Side-chain swaps in a minibinder against a Burkholderiaceae HTH cro/C1-type domain-containing protein

A helix with exposed nonpolar side chains, lying beside a proline-rich loop, poses a mixed chemical problem. A binder has to cover greasy surface closely while also accommodating backbone groups and charged side chains that would otherwise be satisfied by water. Such a site, on an HTH cro/C1-type domain-containing protein from Burkholderiaceae, was the target of an 82-residue helical minibinder. All structures and binding outcomes here were predicted by computation, and none was measured in an experiment.

Target sequence: MDHPYLEKQRQLIVQVKTMMARHNIDARRLSEILGLSYSHVVGILAGDRWLGGGDKSNVEKFAKFLGVPVLTILVWCNYITAQDCVVSHGVKESLALALRKLELDPSANVLVPSPDDWNETPESVQLAFVMMYELYAKRTLLEHAHMELPENAFNKPIPKP

Starting binder sequence: NDIDKEFDKRFDELEKEFPDFAKFIKKFKKLMKLILKNAKEKGVSDEMINKKFNMMYKAFKKLLKLLDKGELGYFYIYRLLN

Here is the predicted structure of the unmutated complex.
Amino acid sequence: MDHPYLEKQRQLIVQVKTMMARHNIDARRLSEILGLSYSHVVGILAGDRWLGGGDKSNVEKFAKFLGVPVLTILVWCNYITAQDCVVSHGVKESLALALRKLELDPSANVLVPSPDDWNETPESVQLAFVMMYELYAKRTLLEHAHMELPENAFNKPIPKP
Amino acid sequence: NDIDKEFDKRFDELEKEFPDFAKFIKKFKKLMKLILKNAKEKGVSDEMINKKFNMMYKAFKKLLKLLDKGELGYFYIYRLLN
Repeated sequence: MDHPYLEKQRQLIVQVKTMMARHNIDARRLSEILGLSYSHVVGILAGDRWLGGGDKSNVEKFAKFLGVPVLTILVWCNYITAQDCVVSHGVKESLALALRKLELDPSANVLVPSPDDWNETPESVQLAFVMMYELYAKRTLLEHAHMELPENAFNKPIPKP
Repeated sequence: NDIDKEFDKRFDELEKEFPDFAKFIKKFKKLMKLILKNAKEKGVSDEMINKKFNMMYKAFKKLLKLLDKGELGYFYIYRLLN
């Protein structure tokens, strides 16, 4: 199989190459910045080597370079999936419970789509709608998707020099 | 009508501002139009619909900014991008 990890970590590769282009960094220079061998870096960018299958320190180095939390790297390389983040039900059931909470909230129920419209809506869009409301209202609706995350998992971009 | 045209214009602007999320923005727009239609069928006033739409637009734009910066939770980021 040619490039067995390309699709698995495509989002990671896109983000790394975008940052490289922004700062005019080639793969040789990137390997020096990361403290990884040139062949290791090229392998990751080509999809021949999976970042998620390596040492956690490698994930941390990529997180620092991109200015994102370690958890973002783990998601972008598909080491952590949405199913890994739920403790009981699938995401679909969690979204249904979230919508029910909105239906019962007099301040929000005018925004609730019909059940038929909701059920025909892609799951990613359902998630975005709930997340949009959680962000605006500073309220937790996706209780089944919780897990204990390191404090730095949602943290700020790496400060610029 | 006029509300629908303004709605389309604002989402077109979001697609230009966040081109990496254009497909996702289009999918989200479809849901927002259904919500607008449902609210009109229930007799919600145009004034209230415009108020709620402006709220949702601002919140969604804020969500897109957080996604673009990588500052949202990994669970939510992963689901929105796939």

In the starting model, the binder's second, third and fourth helices gathered around the target helix bearing Val125, Ala128, Phe129, Met131, Met132, Leu135 and Tyr136. The second and third also reached the target loop around Val110, Leu111 and Pro113. A script chose the swaps, and each variant was built on and compared with the best design so far, called the working design.

In the variant combining Met56→Ile and Leu63→Val, the binder's predicted hold on the target was weaker. Both positions lay in the third helix. Ile56 kept methionine's contacts with target Leu111 and Met132. Leu63, however, had lain against target Ala128, Met131 and Leu135, whereas Val63 met only Met132 in a shifted pose. The shorter valine may have been unable to span that patch, although the two swaps could not be judged separately. Neither was kept.

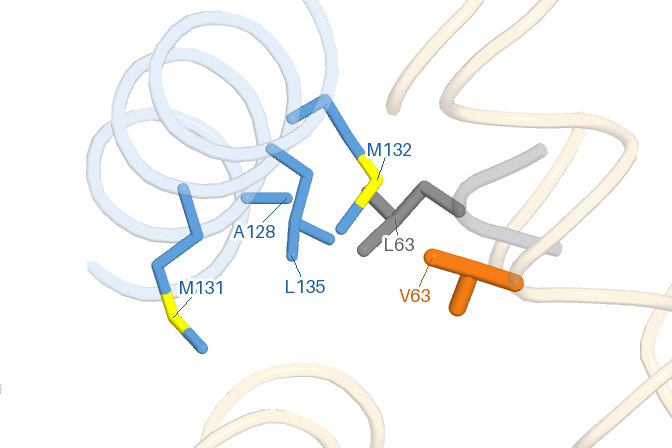
Leu63→Val, with the old side chain in gray, the new one in orange, and target Ala128, Met131, Met132 and Leu135 in blue. In every panel, a dashed line is a polar contact in that particular model; the text counts only contacts that most of the models share.

For Asn38→Tyr, the prediction in short was likely no change in binding. Asn38, in the second helix, had only grazed target Val112 and Ser114, and the larger tyrosine rested on Pro113 and Ser114. Binder Lys42 also gained a hydrogen bond to the backbone of target Val110, and binder Met56 reached target Phe129. These added contacts brought no evident benefit, and the starting sequence remained the working design.

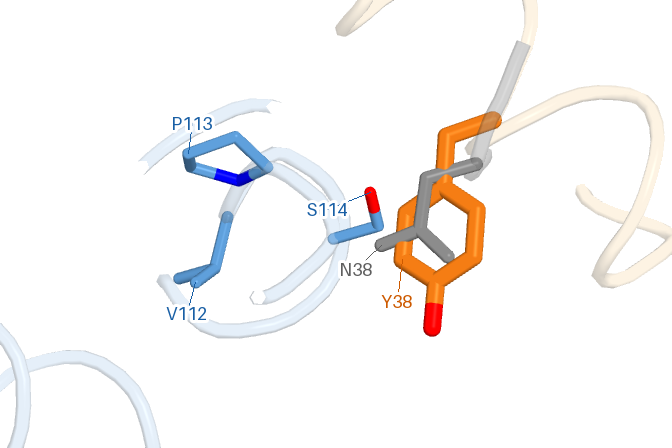
Asn38→Tyr beside target Val112, Pro113 and Ser114.

Lys27→Glu left the modelled hold about as it was in the working design. The lysine, in the second helix, had leaned on target Val125, while glutamate only brushed Pro122 and Val125. The binder repositioned, bringing its Phe24 and Phe28 onto Val125 but losing other contacts, including the salt bridge from its Arg79 to target Glu123. Gains and losses may have cancelled, and the swap was not adopted.

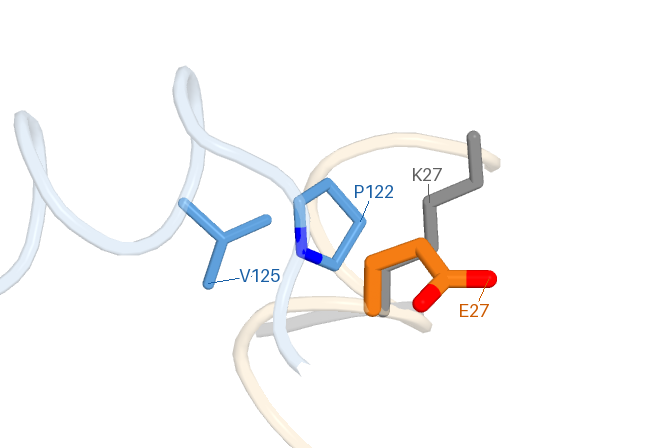
Lys27→Glu near target Pro122 and Val125, with the old binder laid onto the new pose.

With Ile35→Asn and Lys42→Arg together, the binder's computed hold was stronger. Both lay in the second helix. Ile35 had made nonpolar contacts with target Leu111, Pro113 and Phe129; asparagine gave up Phe129, kept the other two and formed a hydrogen bond to the Leu111 backbone. Lys42 had lacked a consistent partner, but arginine bonded to the backbone of target Asn109 and Val110. As the pose adjusted, binder Asn38 gained a hydrogen bond to target Asp117, and binder Met48 met target Val110. Loops often leave backbone groups unpaired, so supplying partners was a plausible source of the gain, though neither swap could be credited alone. Both entered the working design.

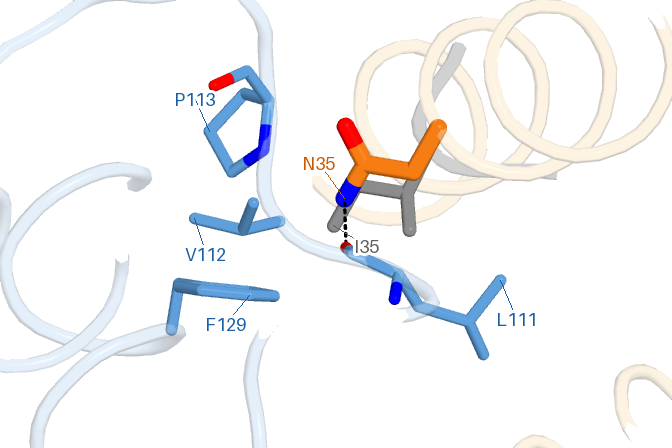
Ile35→Asn among target Leu111, Val112, Pro113 and Phe129.

The expected result of Tyr78→His was, in brief, no change in binding. In the working design this fourth-helix tyrosine made no lasting contact with the target, and histidine made none either, which probably explained the indifference. A shift in pose brought binder Phe24 and Leu67 against target Phe154 without apparent advantage. Tyrosine was retained.

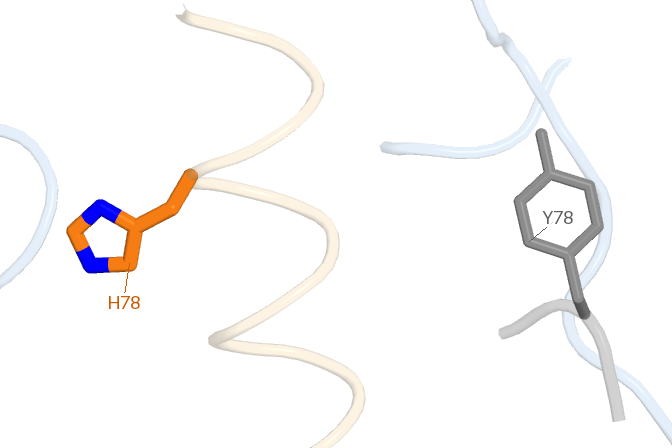
Tyr78→His, with the old binder laid onto the new pose and no target residue close enough to be drawn.

Asn38→Tyr paired with Met55→Glu left the predicted hold tighter than that of the working design. Position 38 exchanged its hydrogen bond to target Asp117 for packing against Pro113 and Ser114, and aromatic rings generally sit well on proline. In the third helix, Glu55 preserved methionine's contact with target Tyr136 and added a hydrogen bond to it, as a carboxylate can with a tyrosine hydroxyl. The pose moved, and binder Met32, Asn35 and Leu80 gained target Leu111, Val112 and Leu127, respectively, while binder Leu31 left Pro113. Tyr38 alone had been neutral, but on a different background, so the benefit could have come from Glu55, from Tyr38 in its new setting, or from both. Both were carried forward.

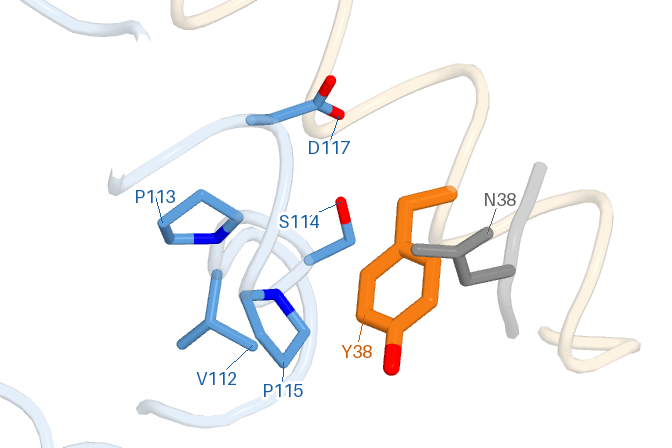
Asn38→Tyr alongside target Val112, Pro113, Ser114, Pro115 and Asp117.

In the Lys27→Ile and Leu31→Gln variant, the modelled hold was far weaker. Ile27 touched target Val125 as lysine had. Gln31, a turn further along the second helix, kept leucine's contacts with target Thr121, Val125 and Phe129 and added a hydrogen bond to Thr121. The binder shifted, however, and its Leu34, Met56 and Ala59 parted from target Asp117, Leu111 and Tyr136, respectively. Placing a polar amide against valine and phenylalanine may have cost more than the new bond returned, though a contribution from Ile27 could not be excluded. The pair was discarded.

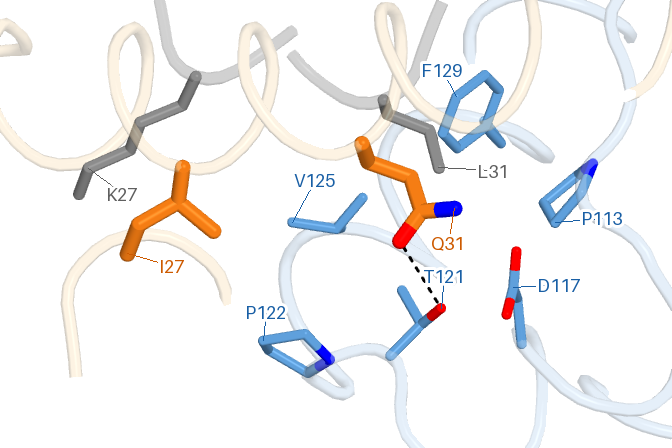
Leu31→Gln and Lys27→Ile with target Pro113, Asp117, Thr121, Pro122, Val125 and Phe129.

For Phe28→Ser, the prediction came down to much worse binding. From the second helix, the phenylalanine ring had covered target Ala128, Phe129 and Met132, in the middle of the nonpolar face. The small, polar serine reached none of them and only skimmed Val125. Binder Met32 also lost target Leu111, and binder Ala59 lost target Tyr136. Uncovering this central patch was the likely cause, and Phe28 stayed.

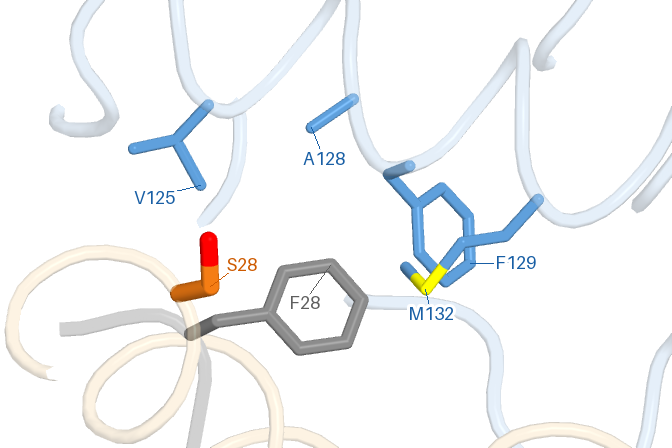
Phe28→Ser facing target Val125, Ala128, Phe129 and Met132.

Phe28→Gly left the computed hold far looser than the working design's. The binder could not be placed reliably on the target, so no new contacts could be described. Glycine offers nothing to replace the ring on target Ala128, Phe129 and Met132, and it also tends to destabilize helices. Taken with the serine result, this suggested a need for nonpolar bulk at position 28. The swap was rejected.

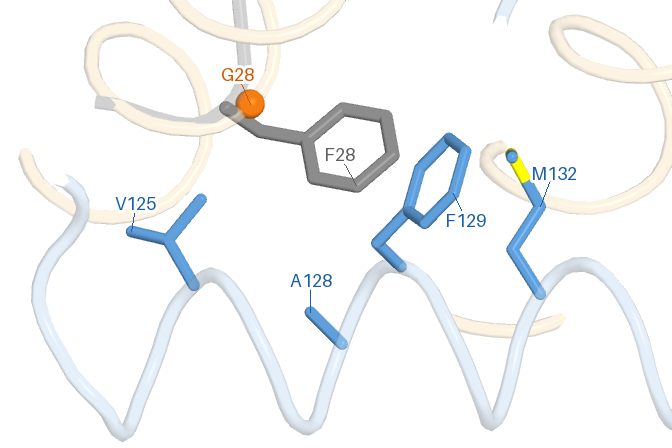
Phe28→Gly, with the variant laid onto the earlier design's pose beside target Val125, Ala128, Phe129 and Met132.

In the variant carrying Tyr38→Leu and Leu63→Asn, the predicted hold was much weaker. Tyr38 had rested on target Pro113 and Ser114, and Leu63 on target Ala128, Met131 and Leu135, but the new complex was too uncertain to interpret. A polar asparagine would be a poor match for the latter patch, and the earlier loss of Leu63 had also accompanied a decline. On both occasions, though, a second swap clouded the attribution. The working design was unchanged.

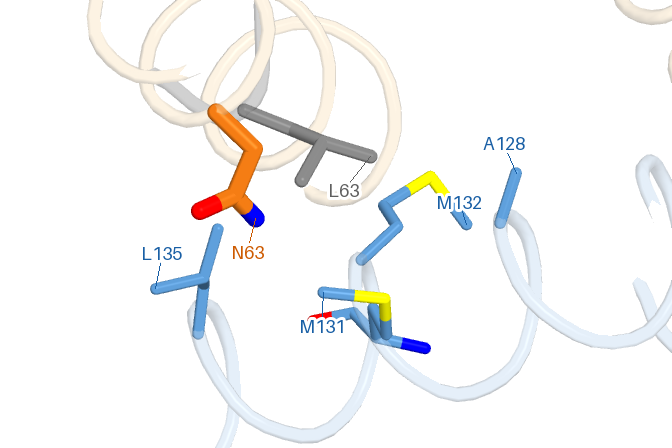
Leu63→Asn, with the variant laid onto the earlier design's pose beside target Ala128, Met131, Met132 and Leu135.

Ala39→Phe with Asn82→Gln was, in short, expected to bind far worse. Ala39, in the second helix, had lain just within reach of target Val110 and Leu111, while Asn82, at the binder's C terminus, had no stable target contact. No trustworthy pose emerged for the variant. A phenyl ring at position 39 may have crowded the loop held by binder Asn35 and Arg42, but that swap was not tested alone. Neither was kept.

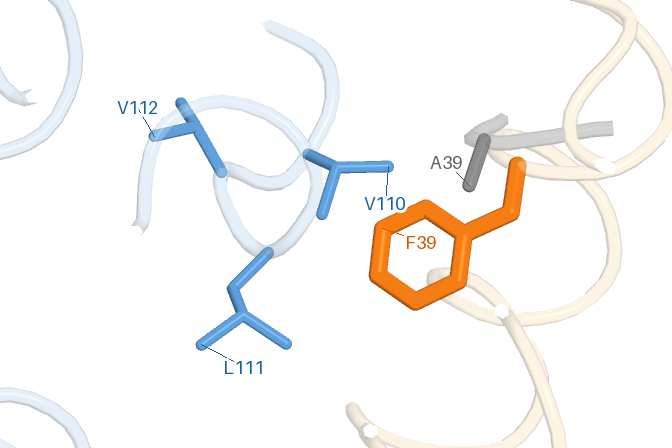
Ala39→Phe next to target Val110, Leu111 and Val112.

Met56→Pro left the modelled hold tighter than in the working design. Methionine had stretched between target Leu111 and Met132, whereas proline sat against Met132, Tyr133 and Tyr136. In the altered pose, binder Met32, Ala39 and Phe53 gained target Met132, Val110 and Leu111, respectively. Binder Lys27 and Met48 lost their packing, and binder Lys52 lost its hydrogen bond to the backbone of target Ser107. Proline usually disrupts helices, but here its compact ring may have suited the two tyrosines, or a bend in the third helix may have improved the fit. Isoleucine at this position had merely reproduced methionine's contacts. Pro56 joined the working design.

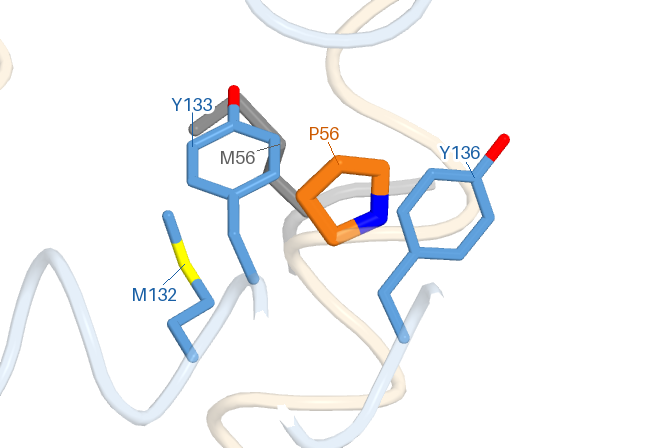
Met56→Pro against target Met132, Tyr133 and Tyr136, with the old binder laid onto the new pose.

In the Phe21→Trp and Tyr74→Phe variant, the computed hold was essentially unchanged. Both positions lay in binder loops. Phe21 had no regular target partner, and tryptophan made only glancing contact with target Gln11. Position 74 moved from target Tyr79 to Val75 as the pose changed. Both swaps preserved aromatic character away from the central patch, which may explain why they were tolerated. They were not carried forward.

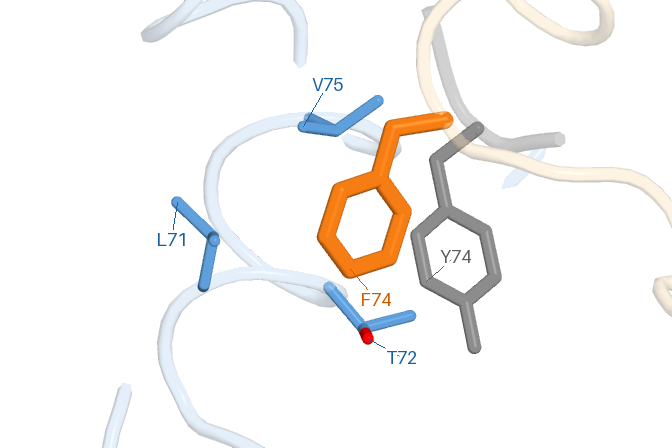
Tyr74→Phe near target Leu71, Thr72 and Val75, with the old binder laid onto the new pose.

For Asn35→Ala, the prediction amounted to likely worse binding. Alanine still touched target Leu111 and Pro113, but lost Val112 and the hydrogen bond to the Leu111 backbone. The binder resettled, with gains that included its Leu31 on target Pro113 and losses that included its Met32 on target Met132 and its Ala39 on Val110. This single swap supported a role for the asparagine itself, probably through its backbone bond, which the original isoleucine had also lacked. Asn35 was retained.

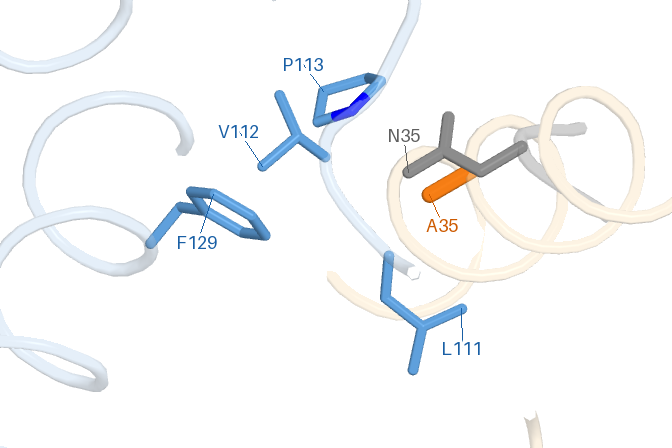
Asn35→Ala among target Leu111, Val112, Pro113 and Phe129.

Leu66→Lys left the predicted hold much as it was. This third-helix leucine had no persistent target contact in the working design, and lysine scarcely reached target Leu135. A change of pose added contacts from binder Ile77, Arg79 and Leu80 to target Ile158, Leu127 and Met131, respectively, with no clear benefit. The position was probably exposed enough to leave a charge in water. The swap was not adopted.

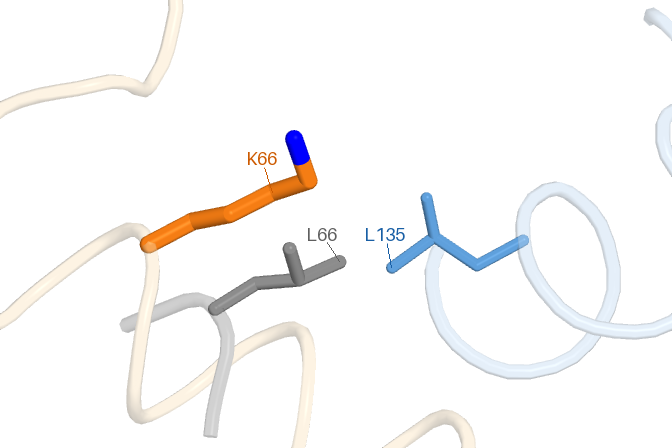
Leu66→Lys near target Leu135.

The best design overall carried Ile35→Asn, Asn38→Tyr, Lys42→Arg, Met55→Glu and Met56→Pro. It was predicted to bind far better than the starting design, and its interface was modelled with confidence.

Final binder sequence: NDIDKEFDKRFDELEKEFPDFAKFIKKFKKLMKLNLKYAKERGVSDEMINKKFNEPYKAFKKLLKLLDKGELGYFYIYRLLN

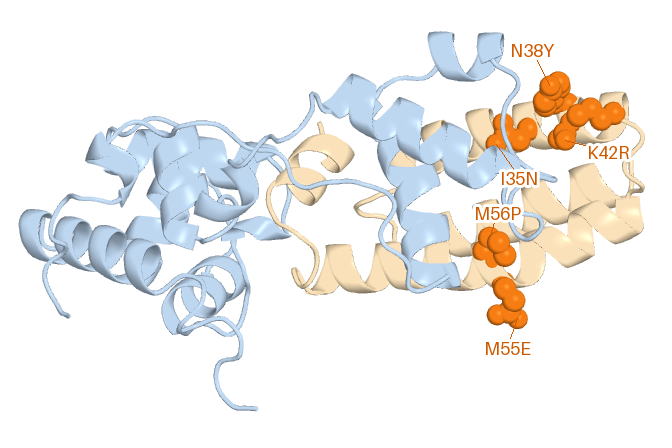
The whole final complex, with the target in pale blue, the binder in pale orange and the side chains that differ from the start as orange spheres.

Against the target helix, the predictions favored close nonpolar packing. The clearest requirement was a large hydrophobic side chain at binder position 28, where phenylalanine covered target Ala128, Phe129 and Met132. Leucines at binder positions 31 and 63 also appeared important, on the evidence of paired swaps, and proline was preferred to methionine at position 56, against target Met132, Tyr133 and Tyr136. Along the target loop, the predictions favored hydrogen-bond donors able to reach the backbone from Asn109 to Leu111, supplied by binder Asn35 and, less certainly, Arg42. Binder Tyr38 over target Pro113 and binder Glu55 beside target Tyr136 were favored as a pair.

The swaps to avoid, by these predictions, were those that stripped the bulk from binder position 28 or the amide from position 35, and probably those that put a polar residue at 31, a shorter or polar one at 63, or a bulky one at 39. The swaps tried at positions 21, 66, 74 and 78 made little predicted difference, as did glutamate at 27. Overall, the models favored a binder that kept the target's nonpolar helix face covered and offered polar partners to the backbone of the adjoining loop.